# Nanobody recognition of a predicted nucleotidyltransferase from Gracilibacillus

This site posed a mixed chemical problem. Acidic side chains lay close to aromatic ones on a helical surface, next to a strand with backbone groups available for hydrogen bonding. A binder had to cover the hydrophobic parts without leaving polar groups unpartnered. The structures and outcomes described here were all computed, and none rests on a binding measurement.

Target sequence: MRMEKLYNQIQNIAKHYFEIEKIVLFGSRAHNDHEDRSDIDLAVIAPKLTETNWFLFTEEIENLETLLKFDLIRWEHAPKELCFEIDKCNETIYLRQRDRN

Starting nanobody: QVQLQESGGGLVQAGGSLRLSCAASGTILSIDSAGWYRQAPGKERELVAGILSDGSTLYADSVKGRFTISRDNAKNTVYLQMNSLKPEDTAVYYCAVRGRSSSRRVGLTRYWGQGTQVTVSS

Predicted starting complex, target first:
């Protein structure tokens, strides 16, 4: 309930960016070993997203009204070791629907 | 710990110029992108200029053609050259960088400076 509103706000922002395919939560919150004030670690899968739209997206995310701090990873630019760790334990919070679905 | 130190603000006559600097130090490993923001009394903070990881730049419409953002990677420093200043440019200017720090294991984190006052008199 408390985090659900924030995730909905993130989803609503992501919908404005056609090139964003998927956003996953990782890190301590995905492992369920976080503290209440732990950062929100997000990986964004968007291979065709321009640098301008990446910057604008991150601006909108960082402007959300929350005391929590975001750590944002652009999947396509992340080190392979980090990508491997994220693939092991993550939660999808946004998945672009092609037509509906 | 990452520290950002802004400098270069002050009082200037309309039509004048200032150059703001923002030096990143401490545990910063790399700067991915950076921006300059401003907040006038009673207004929300707004993005003025951004410099992206590929070196491209973007500007608020109100400053296009007058302001230039740049960076010096050797010094971990970001600049805002402000020309043809107007009274409506009066605000506290903040630097922010998104970067990787040795004190954090993952992610690119946004760090903020303390702000520097720019006052443009008519």
């Amino acid at each position: 309930m408390r985090m659900e509103k924030l995730y909905n706000q993130i989803q609503n922002i992501a919908k404005h960016y056609f090139e964003i395919e998927k956003i996953v939560l990782f890190g301590s919150r995905a492992h369920n070993d976080h503290e209440d004030r732990s950062d929100i670690d997000l990986a964004v899968i968007a291979p065709k997203l321009t640098e301008t739209n990446w910057f604008l997206f991150t601006e909108e995310i960082e402007n959300l009204e929350t005391l929590l701090k975001f750590d944002l990873i652009r999947w396509e630019h992340a080190p392979k070791e980090l990508c491997f760790e994220i693939d092991k334990c993550n939660e999808t919070i946004y998945l672009r629907q092609r037509d509906r679905n | 710990q990452v520290q950002l130190q802004e400098s270069g603000g002050g009082l200037v006559q309309a039509g004048g110029s200032l150059r703001l600097s923002c030096a990143a130090s401490g545990t910063i490993l790399s700067i991915d992108s950076a921006g300059w923001y401003r907040q006038a009394p009673g207004k929300e903070r707004e993005l003025v200029a951004g410099i992206l990881s590929d070196g491209s730049t973007l500007y608020a419409d109100s400053v296009k053609g007058r302001f230039t953002i740049s960076r010096d990677n050797a010094k971990n420093t970001v600049y805002l050259q402000m020309n043809s200043l107007k009274p409506e440019d009066t605000a506290v200017y903040y630097c922010a960088v998104r970067g990787r720090s040795s004190s954090r294991r993952v992610g690119l984190t946004r760090y903020w400076g303390q702000g520097t006052q720019v006052t443009v008199s008519s």

Residues are numbered sequentially along each chain, without an antibody numbering scheme. At the start, the nanobody's CDR1, CDR2 and framework gathered around target F55, while CDR3 spanned the acidic helix and the strand. Each mutant was made from, and compared with, the best design so far.

## CDR3 along the target strand

R105P, in CDR3, was predicted to bind better and was kept. The arginine had formed a salt bridge with target E85, whereas proline made no lasting contact. Elsewhere, binder R98 gained packing against target T58, and binder R110 a hydrogen bond to target N63. Proline restricts the backbone, so it may have favored a loop shape worth more than the salt bridge.

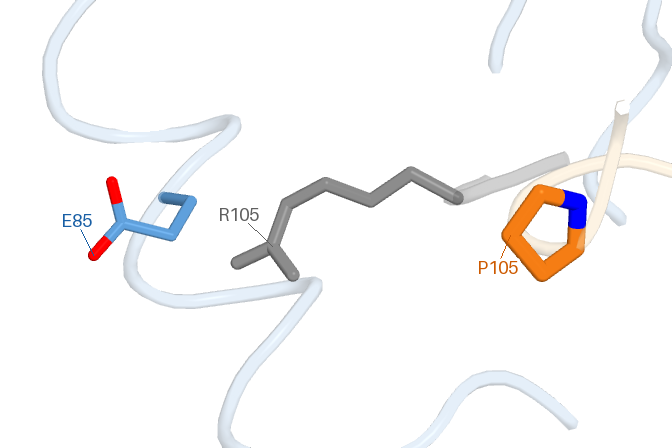
R105P near target E85, with the old side chain gray, the new one orange and target residues blue. Dashes in these pictures mark polar contacts in a single prediction; the text goes by what most predictions agree on, which may be fewer bonds.

L108T, further along CDR3, outperformed that design in silico and was also carried forward. Leucine had paired with target L72 through a backbone hydrogen bond. Threonine preserved this and added a bond from its side chain to the L72 backbone, while binder R98 came to rest against L72. A short hydroxyl-bearing side chain appeared well suited to this strand.

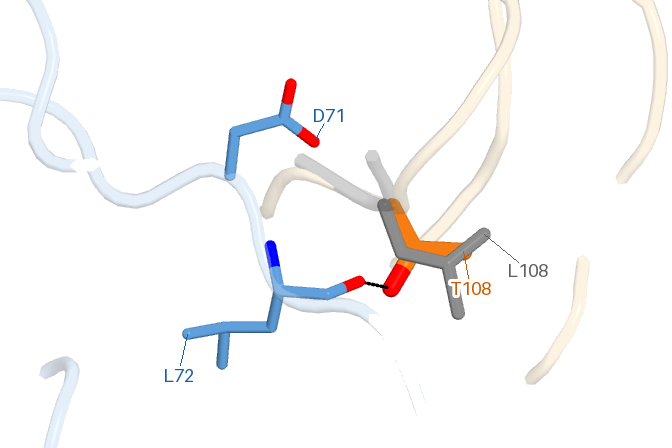
L108T with target D71 and L72.

With T108E, predicted binding was weaker, so threonine stayed. The backbone pairing survived, but the side-chain bond disappeared, as did the packing of binder R98 on target L72. A carboxylate cannot donate a hydrogen bond as a hydroxyl does, and the neighboring target D71 may also have repelled it.

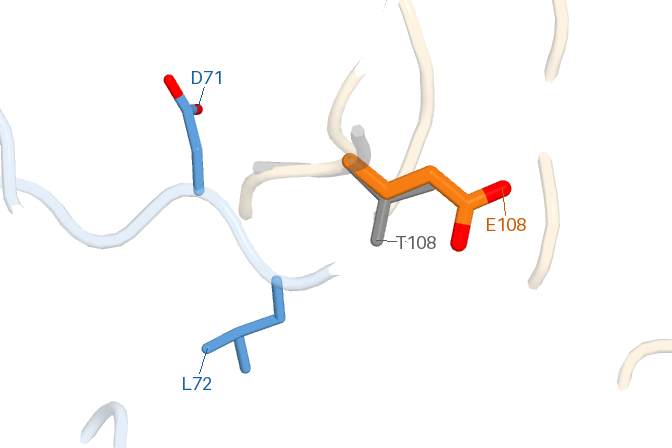
T108E with target D71 and L72.

## The helical face and its borders

G50L in CDR2 together with R110K in CDR3 was predicted to bind far worse, and the pair was dropped. Binder G50 had only grazed target F55. R110 had formed a salt bridge with target E59, packed against E62, and hydrogen-bonded to N63 and the E62 backbone. The mutant had no reliable pose. Leucine may have crowded F55, or lysine may have lacked arginine's reach and multiple donors, but the two effects could not be separated.

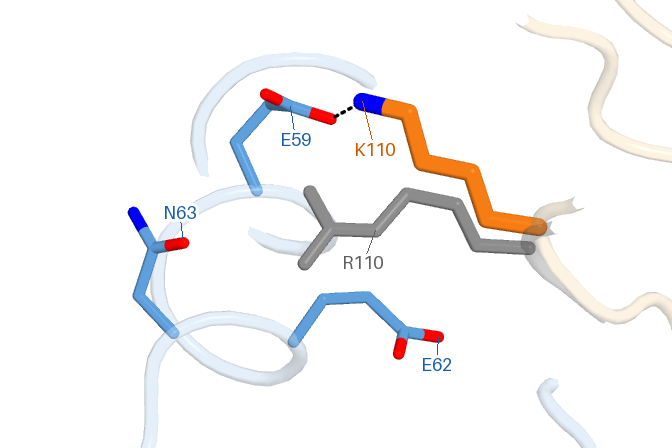
R110K with target E59, E62 and N63.

Y111Q, in CDR3, underperformed in silico and was not kept. Tyrosine had brushed target K69, and glutamine found no regular partner. Binder T109 gained packing on target D71 but lost its hydrogen bond to the F70 backbone. The ring may therefore have helped position the loop despite making little contact itself.

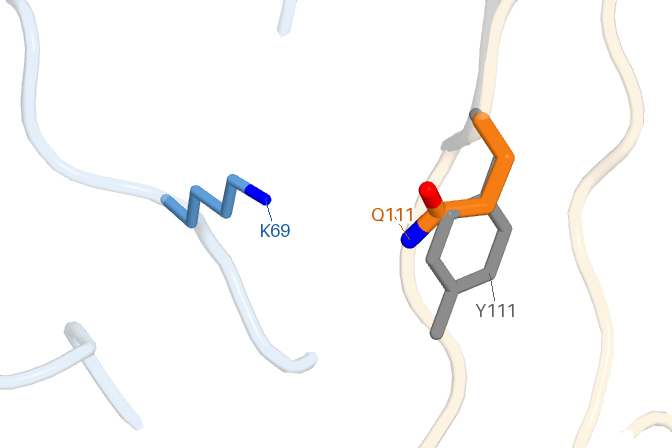
Y111Q with target K69.

The CDR2 pair S53R and L58E left predicted binding about the same and was not adopted. Serine had hydrogen-bonded to target E51, whereas arginine lay against E51 and H77 and bonded to H77. Position 58 traded packing on target F55 for a hydrogen bond to T52, and binder T109 lost its bond to the target F70 backbone. The gains and losses may have cancelled.

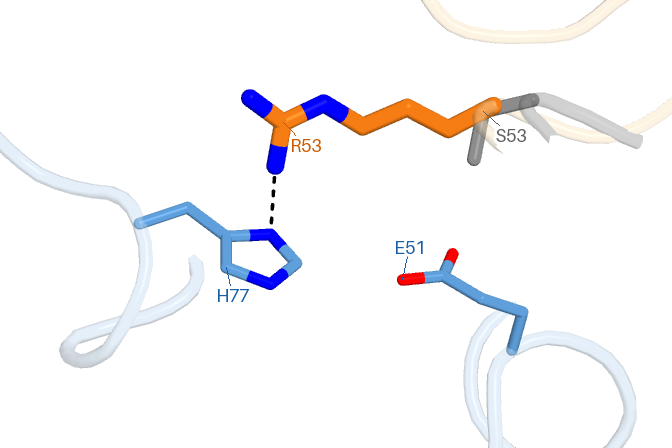
S53R with target E51 and H77.

Combining S33R in CDR1 with S53T in CDR2 was predicted to be very harmful, and neither was retained. The serines had packed against target F55 and bonded to target E51, respectively, and no dependable pose emerged without them. Since arginine at 53 had been tolerated in another combination, crowding at 33 was a plausible cause, though unproven.

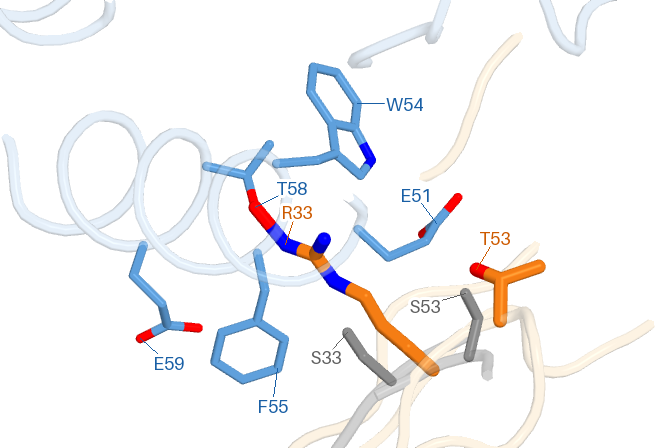
S33R and S53T with target E51, W54, F55, T58 and E59.

R98L, in CDR3, gave much weaker predicted binding and was discarded. Arginine had lain against target T58, E62 and L72 while forming a salt bridge with E62. The mutant could not be placed with confidence. Leucine offers hydrocarbon surface but neither the length nor the charge, which this position probably needed.

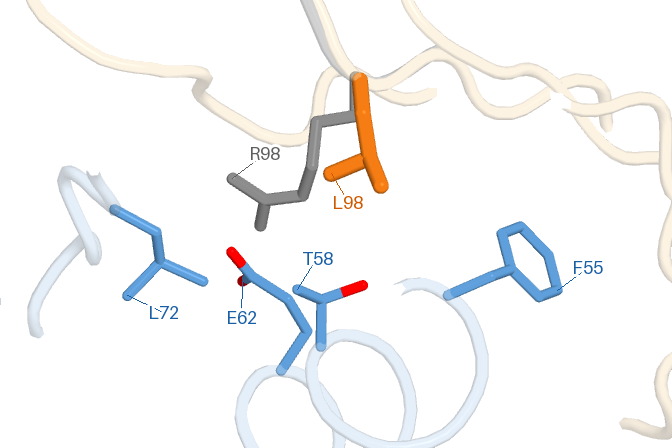
R98L laid onto the earlier design's pose, with target F55, T58, E62 and L72.

A34Y, in CDR1, was predicted to be harmless but brought no gain, so alanine remained. Both residues made only glancing contact with target F55, although binder R98 lost its packing on target L72. The position seemed able to accept a ring without adding much to the interface.

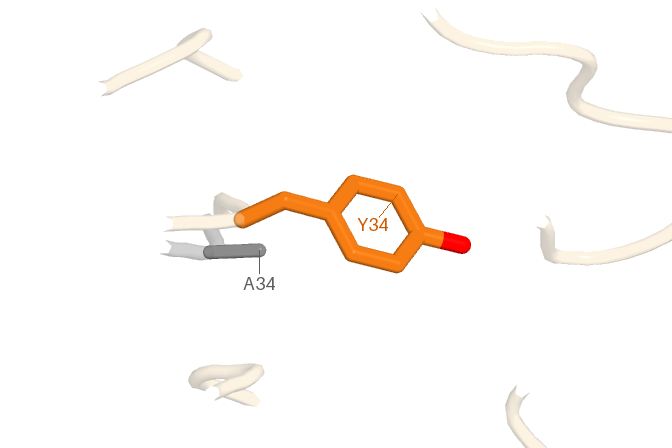
A34Y, with no target residue close enough to be drawn.

The CDR3 mutant R110L was predicted to bind far worse and was set aside. No credible pose was obtained. Leucine could supply neither the salt bridge to target E59 nor the side-chain hydrogen bonds around E62 and N63, suggesting that this polar network helped anchor the loop.

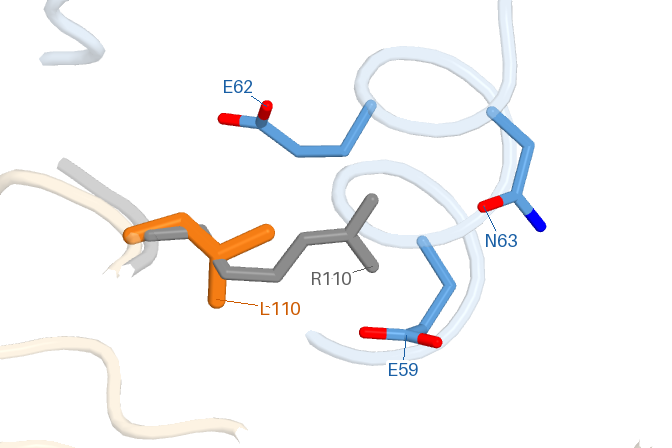
R110L laid onto the earlier design's pose, with target E59, E62 and N63.

## Around target W54 and F55

D32E with A34W, both in CDR1, was predicted to be helpful, and this mutant became the best design so far. Aspartate had no persistent contact, while glutamate, one methylene longer, hydrogen-bonded to target W54. Tryptophan at 34 merely skimmed target F55, as alanine had. The new bond offered a possible explanation, but neither substitution was tested alone.

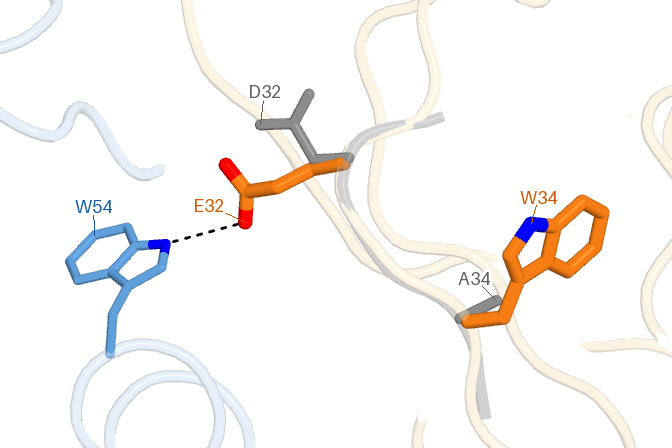
D32E and A34W with target W54.

G50L in CDR2 paired with R98I in CDR3 underperformed by a wide margin in silico and was rejected. The mutant lacked a trustworthy pose. Isoleucine could not replace the arginine's salt bridge with target E62, and its packing on T58 and E62 may also have suffered. Because R98L alone had already been very harmful in prediction, the result said little about adding bulk at 50, beside target F55.

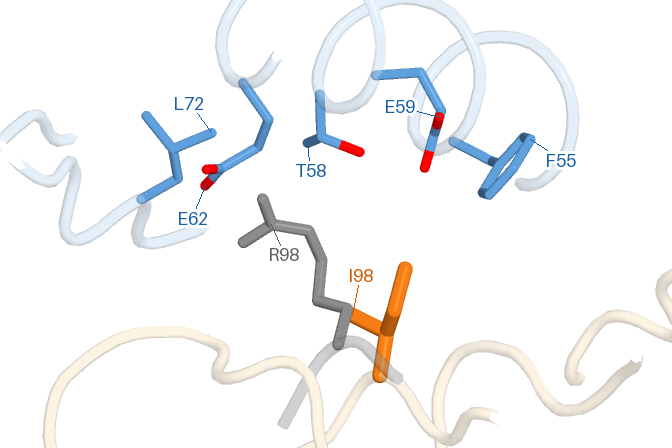
R98I with target F55, T58, E59, E62 and L72.

For E32I, in CDR1, predicted binding was far weaker, and glutamate was retained. Isoleucine lost the hydrogen bond to target W54 and made no sustained contact in its place. This supported a role for an acceptor that could reach the indole NH, although one lost bond did not fully explain so large a drop.

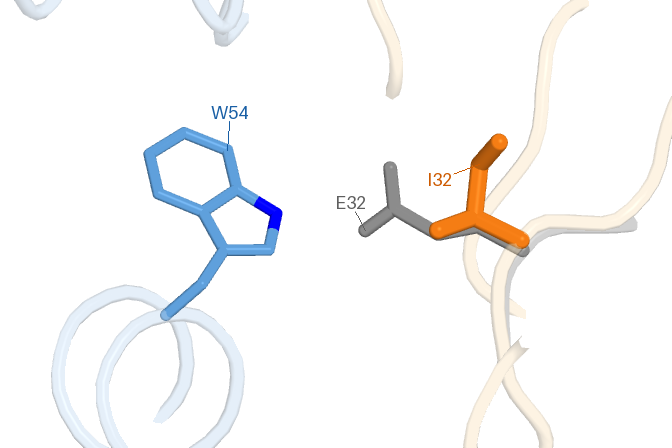
E32I with target W54.

The CDR2 substitutions D54K and L58A together were predicted to bind worse and were not kept. The nanobody adopted a different pose. Binder D54 had rested against target E51, whereas lysine lightly touched F70 and D71. Leucine at 58 had packed on target F55, and alanine now met both E51 and F55. Either the charge reversal or the smaller side chain could have prompted the shift.

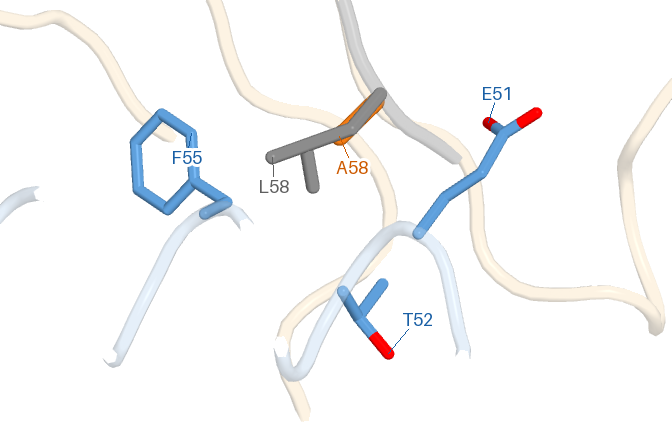
L58A with target E51, T52 and F55, with the old binder laid onto the new pose.

## CDR3 between strand and helix

T108L, restoring the starting residue, was predicted to be harmful, so threonine remained. The backbone pairing with target L72 persisted, but the side-chain bond was lost. Binder R98 gained a hydrogen bond to target T58 and a salt bridge with E59, apparently without making up the difference. Threonine had now been favored over both leucine and glutamate, consistent with a useful hydroxyl.

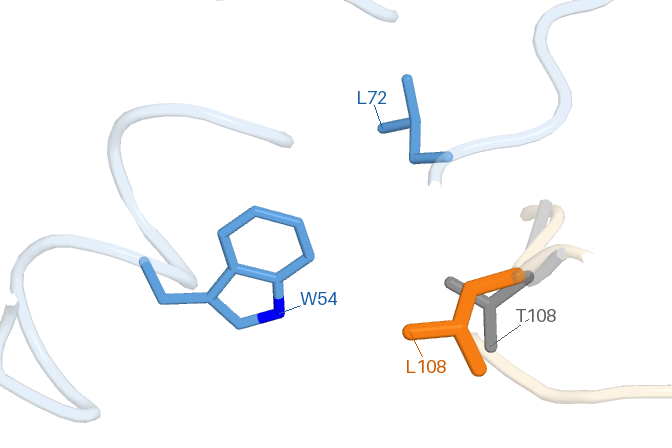
T108L with target W54 and L72.

R110L, now made in the design carrying E32 and W34, underperformed in silico and was dropped. This time a pose was obtained, with leucine still packed against target E62. The salt bridge to E59 and the hydrogen bonds to E62, N63 and K69 were gone, as was the bond from binder T109 to the target F70 backbone. The penalty was smaller than before, but packing alone again seemed insufficient.

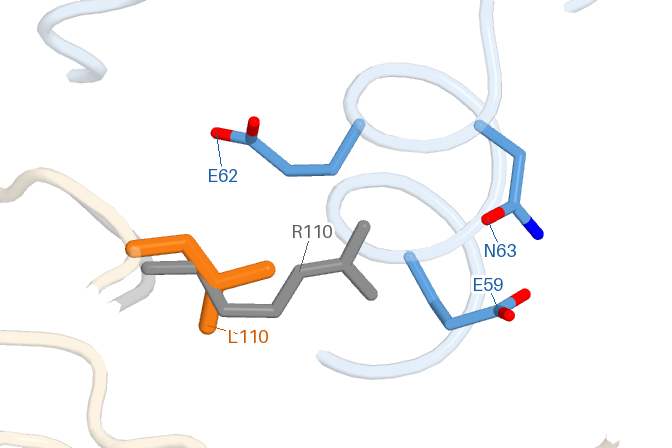
R110L with target E59, E62 and N63.

## What the predictions favor

The best design overall carried D32E, A34W, R105P and L108T. It was predicted to bind far better than the starting nanobody, with moderate confidence in the modelled interface.

Final nanobody: QVQLQESGGGLVQAGGSLRLSCAASGTILSIESWGWYRQAPGKERELVAGILSDGSTLYADSVKGRFTISRDNAKNTVYLQMNSLKPEDTAVYYCAVRGRSSSRPVGTTRYWGQGTQVTVSS

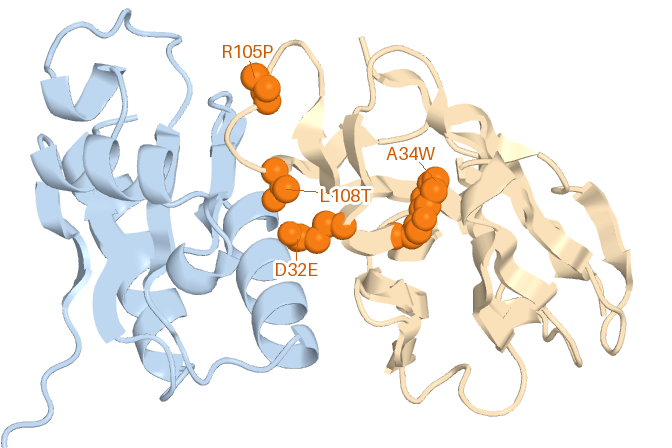
The whole final complex, with the target pale blue, the binder pale orange and side chains that differ from the start as orange spheres.

The predictions favored arginines at binder positions 98 and 110, facing target E62 and E59. They also favored threonine at 108 against the L72 backbone, glutamate at 32 reaching W54, and proline at 105, perhaps for loop shape. Position 34 accepted large aromatic rings.

Binder S33, L47, L52 and L58 covered target F55, and binder S53 bonded to E51. Binder Y37 bonded to target E59, R104 paired with D39 and D71, and V106 packed against F26, I73 and L82. None of these positions was tested singly.

The predictions argued against aliphatic replacements at 32, 98 and 110, leucine or glutamate at 108, and glutamine in place of Y111. Added bulk at 33 or 50 was suspect, but only on the evidence of double mutants.